# Varying a nanobody against a Duodenibacillus HTH domain-containing protein

Our target was an HTH domain-containing protein from Duodenibacillus.

Target sequence: MPRTGKAELVRLSFRILAAVDAEFLTRHELADRFGVSPQIVGRQIRFLRDSMGVRMKTVTGYGYEVAEWGILDREKFLMWVADTDTETVKAAKN

Starting nanobody, numbered sequentially along the chain: EVQLVESGGGVVQPGGSLRLSCVASRIAIHKLIMAWYRQTPGNQRDWLATIINRTRIIYADSVKGRFTVSRDNAKNTVYLQMNSLRPEDTALYYCRDEKYKYWGQGTLVTVSS

Modelled complex:
Amino acid sequence: MPRTGKAELVRLSFRILAAVDAEFLTRHELADRFGVSPQIVGRQIRFLRDSMGVRMKTVTGYGYEVAEWGILDREKFLMWVADTDTETVKAAKN
Amino acid sequence: EVQLVESGGGVVQPGGSLRLSCVASRIAIHKLIMAWYRQTPGNQRDWLATIINRTRIIYADSVKGRFTVSRDNAKNTVYLQMNSLRPEDTALYYCRDEKYKYWGQGTLVTVSS
Repeated sequence: MPRTGKAELVRLSFRILAAVDAEFLTRHELADRFGVSPQIVGRQIRFLRDSMGVRMKTVTGYGYEVAEWGILDREKFLMWVADTDTETVKAAKN
Repeated sequence: EVQLVESGGGVVQPGGSLRLSCVASRIAIHKLIMAWYRQTPGNQRDWLATIINRTRIIYADSVKGRFTVSRDNAKNTVYLQMNSLRPEDTALYYCRDEKYKYWGQGTLVTVSS
């Protein structure tokens, strides 16, 4: 149970990163998309920054953008997410 | 640096329809915030619509209900579908990238009998 919850939160952080790379989304739009609170989204954004060096910036009025990928290789990450999460692929297509 | 090219302008009768295209180069269009503007001689460019993402598309009151913006990421293109055209819609139409502030060269739309 706790391990499943932690694994789900890590997967959520990756889905958020892929979504922000695919289009401009606000914290509230991300929360709505993934069925979580904006506070949980905020925690995942901090986790990405603190644990992986992924930095997002706010484009005022529009949403988040990935500024730095940190230790992640963007192309390999997106390929991995596409293989495991069809929602991220749909967002990138639009 | 973003490059934007509009196309699809032409002459159309009042009540007619026209679809404009704006092709972006050098950056994926989903990483831009695309907008449409128009300009008549002697006037400033008027904002018409902005597409921020799949679900956030904002229109000026003057065109709401008649104009529709859409985006095709595979073609790196944003579209302006203009319906129920009126003579006062005659203008040079521009797409603009609101993130980096680059303009296209414009495409002329003339609505006349």

Every structure and binding outcome I describe came from computation, and none was measured.

## 1. E98Y

Let's begin in the binder's CDR3, where E98 only grazed the target's Y62. Carrying E98Y, the binder was predicted to attach far less firmly than the starting design, our first incumbent. The variant could not be placed reliably on the target. So faint a contact does not explain the loss, though the glutamate may have helped shape its own loop.

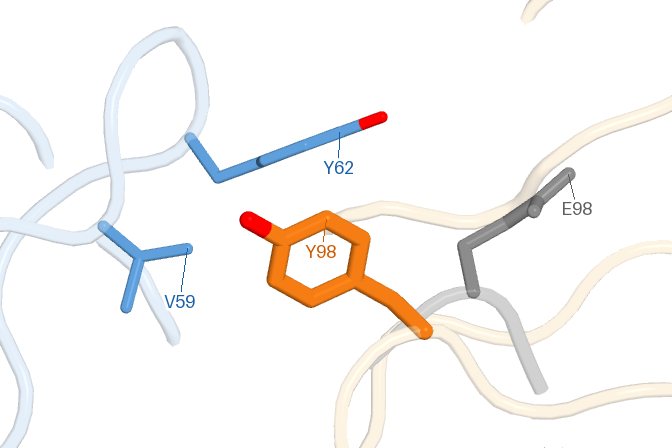
E98Y near target V59 and Y62, with the old side chain in gray, the new one in orange and target residues in blue. These views use one predicted model apiece and draw its polar contacts as dashes; the description keeps to bonds found in a majority of the models.

## 2. K31R

In CDR1, the binder's K31 sat near another positive charge, the target's R74. The change was K31R, and the modelled hold came out about the same. The arginine formed a salt bridge with target E65 and a hydrogen bond to the backbone of V20. Notice that attractive new contacts brought no clear gain, so the incumbent stayed.

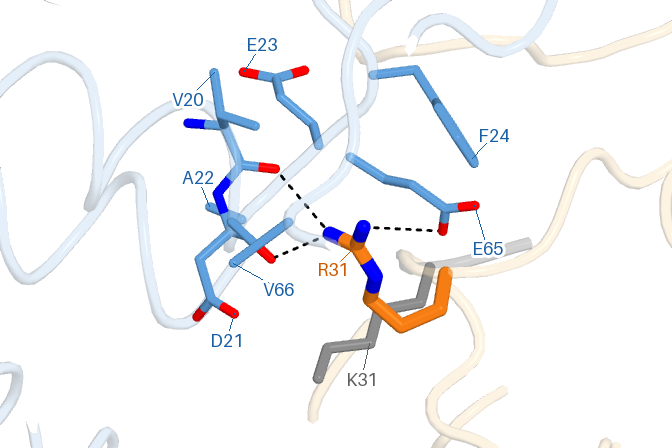
K31R with target V20, F24 and E65.

## 3. R54Y+R56K

Next came two CDR2 arginines. R54 made a salt bridge and a backbone hydrogen bond with target E23, touched N94 and lay near the positive R33. R56 rested against target E29 and Y62, formed a salt bridge with E29, and hydrogen-bonded to the backbone of G61 and Y62.

Given R54Y+R56K, the binder was expected to bind far worse. No dependable arrangement emerged. Lysine keeps the charge but lacks arginine's flat, branched hydrogen-bonding tip, while tyrosine drops the charge altogether. Either could have been responsible.

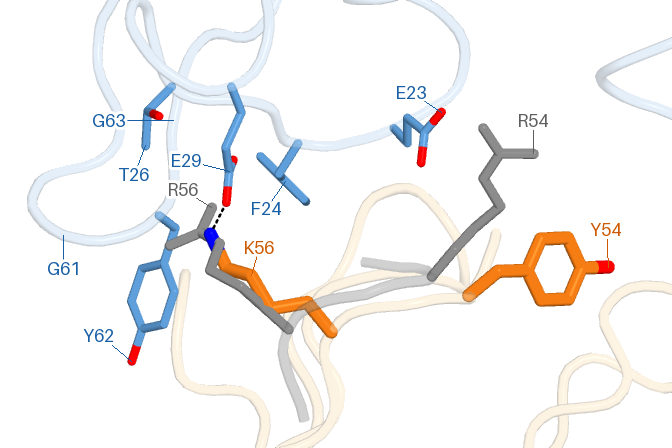
R54Y+R56K with target E23, E29, G61 and Y62.

## 4. K99R

Back in CDR3, K99 lay against target F24 and formed a salt bridge with E65. With K99R, the binder outperformed the incumbent in the predictions and took its place. Arginine kept those contacts and also reached V59, although it came near the positive K57 on the same target strand. Meanwhile, binder K31 no longer sat by target R74. I would infer that the broader side chain covered more nonpolar surface while still satisfying the glutamate.

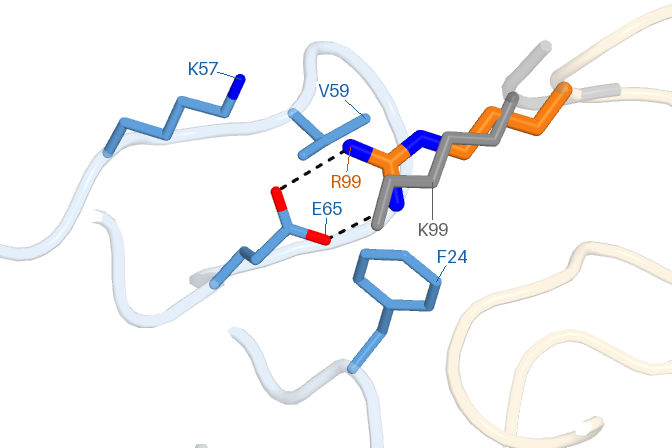
K99R with target F24, K57, V59 and E65.

## 5. N53H

The binder's N53, in CDR2, nestled against target E23 and hydrogen-bonded to E29 and the backbone of F24. Predicted binding after N53H was far worse than the incumbent's, and the complex had no trustworthy geometry. Histidine can make hydrogen bonds too, but its ring probably could not reproduce the spacing of asparagine's compact amide.

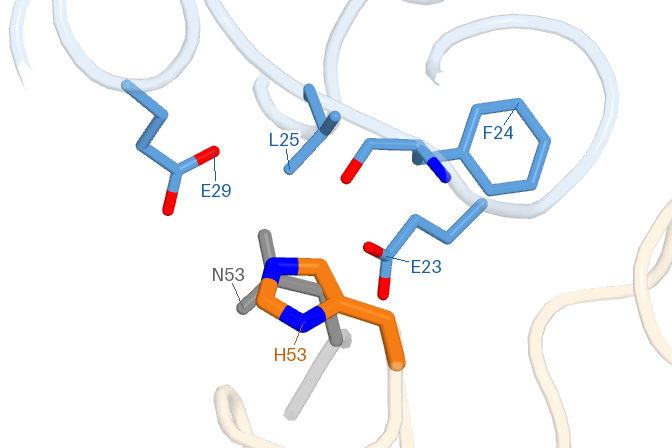
N53H with target E23, F24 and E29.

## 6. I52Y

One position earlier, the binder's I52 leaned on the ring of target Y62. In the model, I52Y appeared to leave the binder far worse at binding, with its position on the target unresolved. You might hope for two stacked rings here, but a space that suited isoleucine may have been too small for tyrosine.

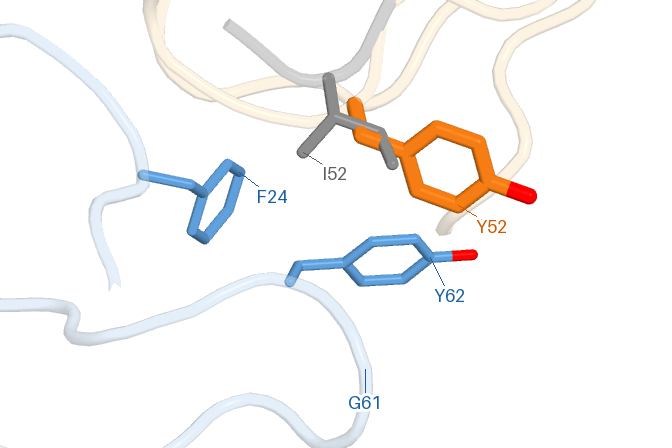
I52Y laid onto the earlier design's pose, with target F24, G61 and Y62.

## 7. T55S

Also in CDR2, T55 just brushed target E29. Carrying T55S, the binder was predicted to attach about as firmly as before, and the incumbent was retained. Serine made no lasting contact with the target, which suggests that threonine's extra methyl group had contributed little.

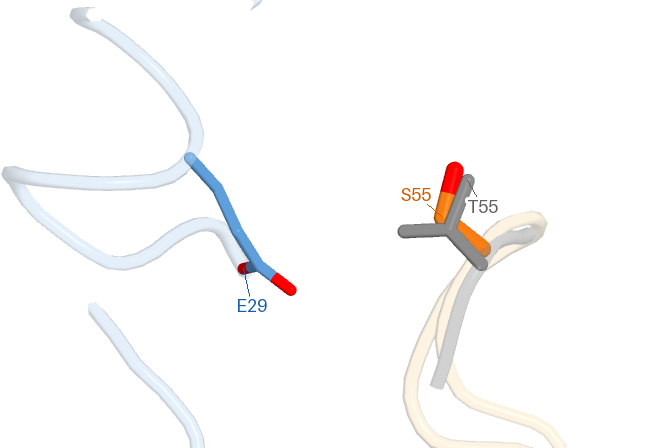
T55S beside target E29.

## 8. R56H

Recall that binder R56 engaged target E29, Y62 and the G61–Y62 backbone. The change here was R56H, and the computed hold was far looser. Histidine offered only a hydrogen bond to E29. Being shorter and mostly uncharged, it presumably could not pair with the acid and reach across to the neighboring loop as arginine had.

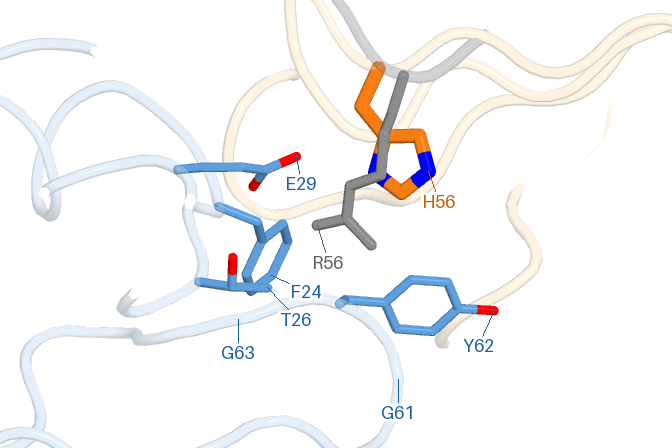
R56H with target E29, G61 and Y62.

## 9. L32F+R56G

This variant changed L32 in CDR1, which barely reached target F24, along with R56, the partner of target E29, G61 and Y62. Given L32F+R56G, the binder was expected to bind far worse, and it found no convincing placement. Removing the arginine side chain seems a likely cause, considering R56H, but we cannot separate that from the added phenylalanine.

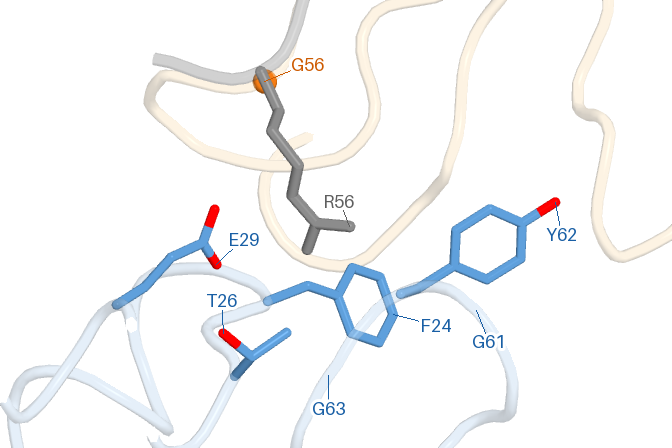
R56G laid onto the earlier design's pose, with target E29, G61 and Y62.

## 10. N53S+R99K

Here binder N53 had been bonded to target E29 and the F24 backbone, while R99 touched F24 and V59 and paired with E65. With N53S+R99K, the binder fell far short of the incumbent in the predictions.

Serine still touched target E23 but lost asparagine's hydrogen bonds, and lysine kept only the E65 salt bridge. Binder R56 also let go of the target's G61 backbone. Undoing K99R probably cost something, and serine may have been too short to bridge asparagine's partners.

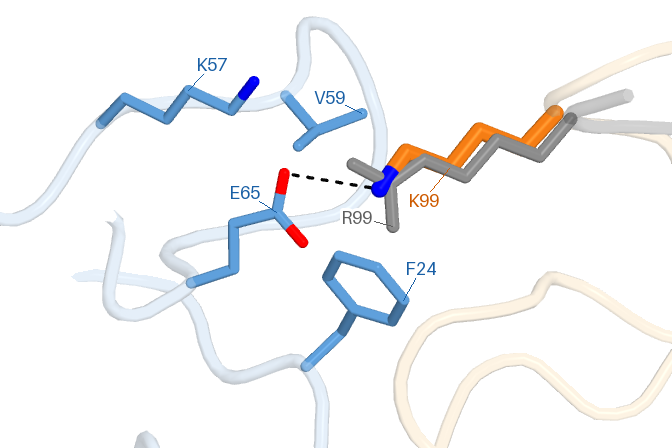
R99K with target F24, V59 and E65.

## 11. K31R+R54S

In the incumbent, K31 now only skimmed target F24. R54 hydrogen-bonded through its backbone to target E23 and lay near R33, but no longer showed its salt bridge. Predicted binding after K31R+R54S was better, and this variant became the incumbent.

R31 settled against target F24 and E65, forming a salt bridge with the latter. S54 kept the backbone bond, added a hydrogen bond to E23 and removed a positive charge from beside target R33. It is tempting to credit serine, since K31R alone had made little difference. But that comparison preceded K99R, so the gain belongs to the pair.

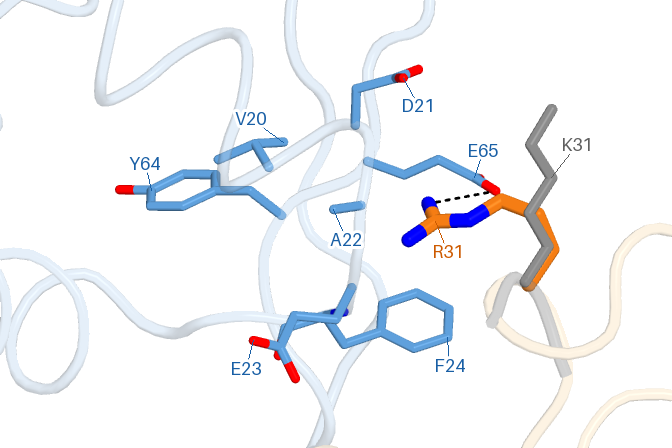
K31R with target V20, F24 and E65.

## 12. H30R

In CDR1, H30 touched target A22 and hydrogen-bonded to the backbone of D21. In the model, H30R appeared to leave the binder better at binding, so it was carried into a new incumbent.

Arginine kept the backbone bond, lay along D21 and formed a salt bridge with it. The binder's framework residues R71 and N73 gained hydrogen bonds to the target's A22 backbone, while R31 lost its close fit against F24 and E65 but kept its salt bridge. The gains apparently outweighed both that loss and R30's proximity to the positive target R74.

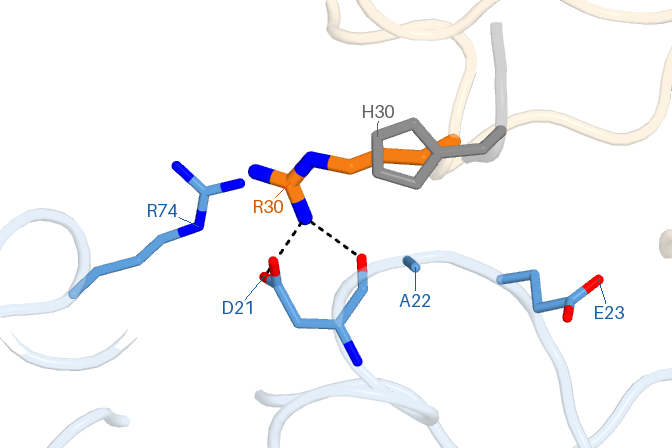
H30R with target D21, A22 and R74.

## 13. S54Y+E98Y

Binder S54 was hydrogen-bonded to target E23, and E98 still only grazed Y62. Carrying S54Y+E98Y, the binder was predicted to attach far less firmly, with no reliable structure for the complex. E98Y had been very costly by itself on the starting design, so this tells us little about tyrosine at position 54.

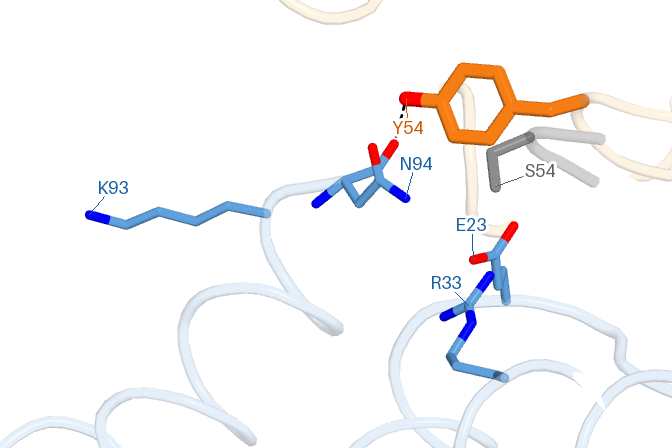
S54Y with target E23, R33 and N94.

## 14. R99I

By now, binder R99 touched target V59, paired with E65 and sat near K57. The change was R99I, and the modelled hold was looser. Isoleucine found target F24 but gave up V59 and the salt bridge. A nonpolar contact, it seems, could only partly make up for them.

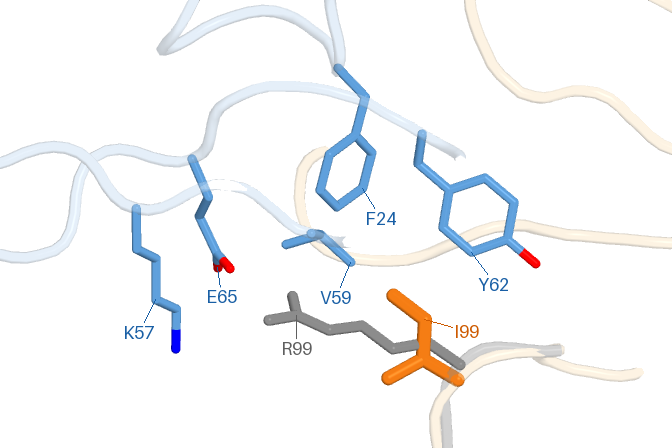
R99I with target F24, V59 and E65.

## 15. R99H

Take the same binder arginine, lying against target V59 and paired with E65. Given R99H, the binder was expected to bind far worse. Histidine still touched V59 and hydrogen-bonded to E65, and binder R30 picked up target A22. A hydrogen bond was probably a poor substitute for a charge pair, but the contacts do not explain why histidine fared worse than isoleucine.

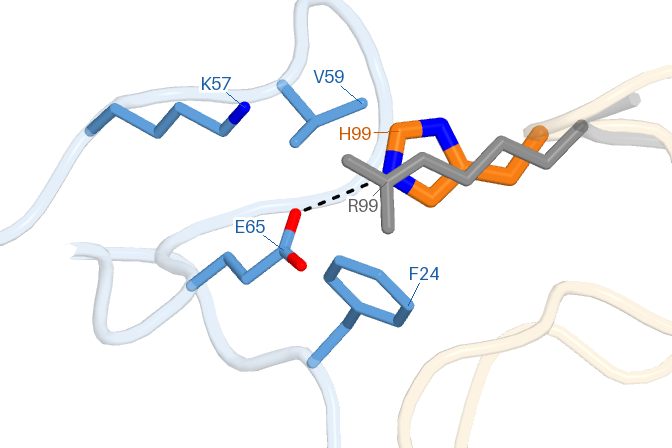
R99H with target K57, V59 and E65.

## 16. N53G+E98G

This variant removed two binder side chains: N53, bonded to target E29 and the F24 backbone, and E98, at the edge of Y62. With N53G+E98G, the binder greatly underperformed the incumbent in the predictions, and its placement was uncertain. Lost hydrogen bonds and floppier loops are both plausible reasons, and neither change was tried alone.

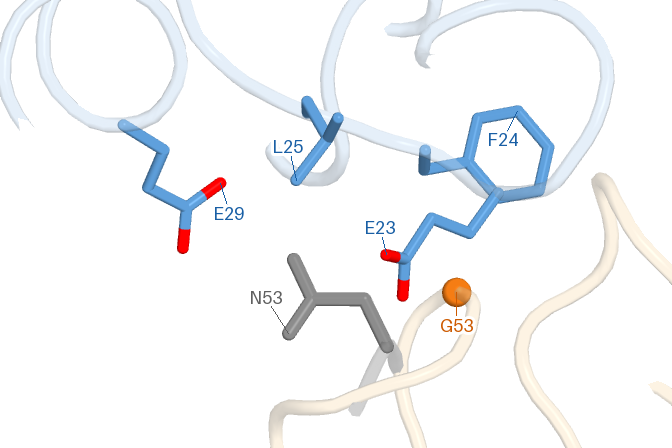
N53G laid onto the earlier design's pose, with target E23, F24 and E29.

## 17. I52Y+R99F

Aromatic rings replaced binder I52, which rested on target Y62, and R99, the partner of V59 and E65. Predicted binding after I52Y+R99F was far worse than the incumbent's, and no credible complex emerged. I52Y alone had already been very damaging, so we cannot judge phenylalanine separately, although it could not have supplied the salt bridge.

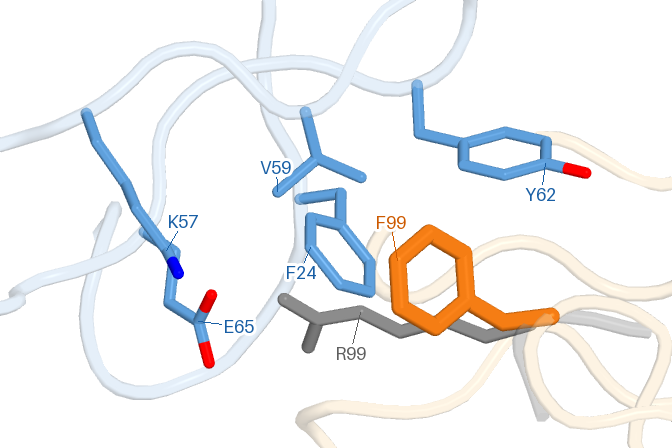
R99F laid onto the earlier design's pose, with target F24, V59 and E65.

## 18. R99W

Tryptophan then stood in for binder R99, with its contacts to target V59 and E65. In the model, R99W appeared to leave the binder far worse at binding. The ring touched V59 but made no bond to E65, suggesting that bulk could not replace the charge.

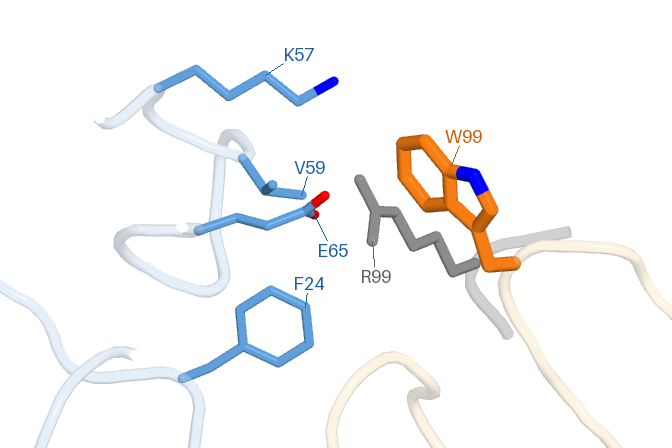
R99W with target F24, V59 and E65.

## 19. R99G

Glycine removed the binder side chain that had reached target V59 and E65. Carrying R99G, the binder was predicted to attach far less firmly. The position kept no steady hold on the target. Since losing the arginine also removed its charge from beside target K57, any repulsion there was probably minor next to what it provided.

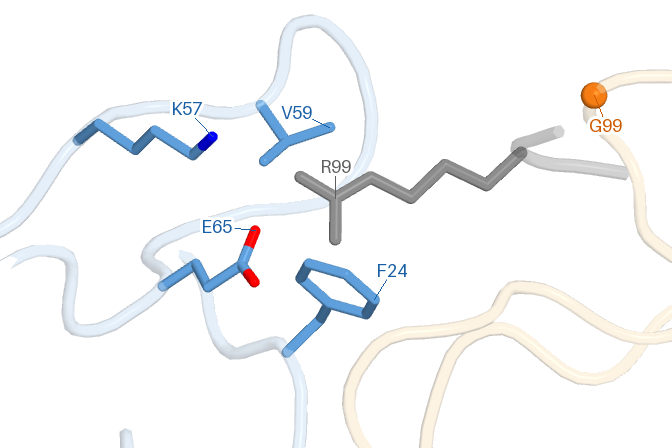
R99G with target K57, V59 and E65.

## What this target wants from a binder

The best design overall came from variant 12 and carried H30R+K31R+R54S+K99R. It was predicted to bind far better than the start, with a confidently modelled interface.

Final sequence: EVQLVESGGGVVQPGGSLRLSCVASRIAIRRLIMAWYRQTPGNQRDWLATIINSTRIIYADSVKGRFTVSRDNAKNTVYLQMNSLRPEDTALYYCRDERYKYWGQGTLVTVSS

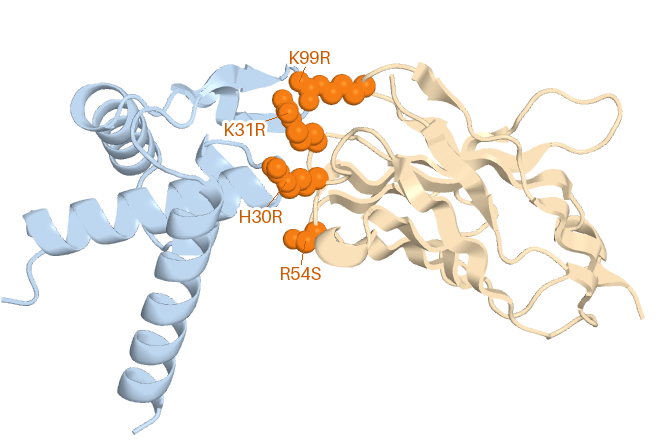
The final complex, with the target in pale blue, the binder in pale orange and the side chains that differ from the start as orange spheres.

So what did the predictions favor? First, arginines reaching the target's acids: binder R30 to D21, R56 to E29, and R31 and R99 to E65. R56 also held the target's G61–Y62 backbone, and R99 covered V59. Lysine was second best at position 99, and every uncharged replacement there lost ground.

Second, they favored compact polar side chains by the target's E23–F24 loop: asparagine at binder position 53 and, together with R31, serine at 54. Binder R71 and N73 supported this region through the target's A22 backbone. Third, the favored design kept isoleucines against the target's aromatic rings, I33 on F24 and Y62, and I52 on Y62, although I33 was never varied.

The predictions argued against replacing binder N53 or R56, putting tyrosine at 52, or removing the charge at 99. Every variant that added an aromatic ring fared much worse, though several carried a second change. And a faint contact was no guarantee of freedom: T55 tolerated serine, whereas every variant that changed E98 was predicted to bind far worse.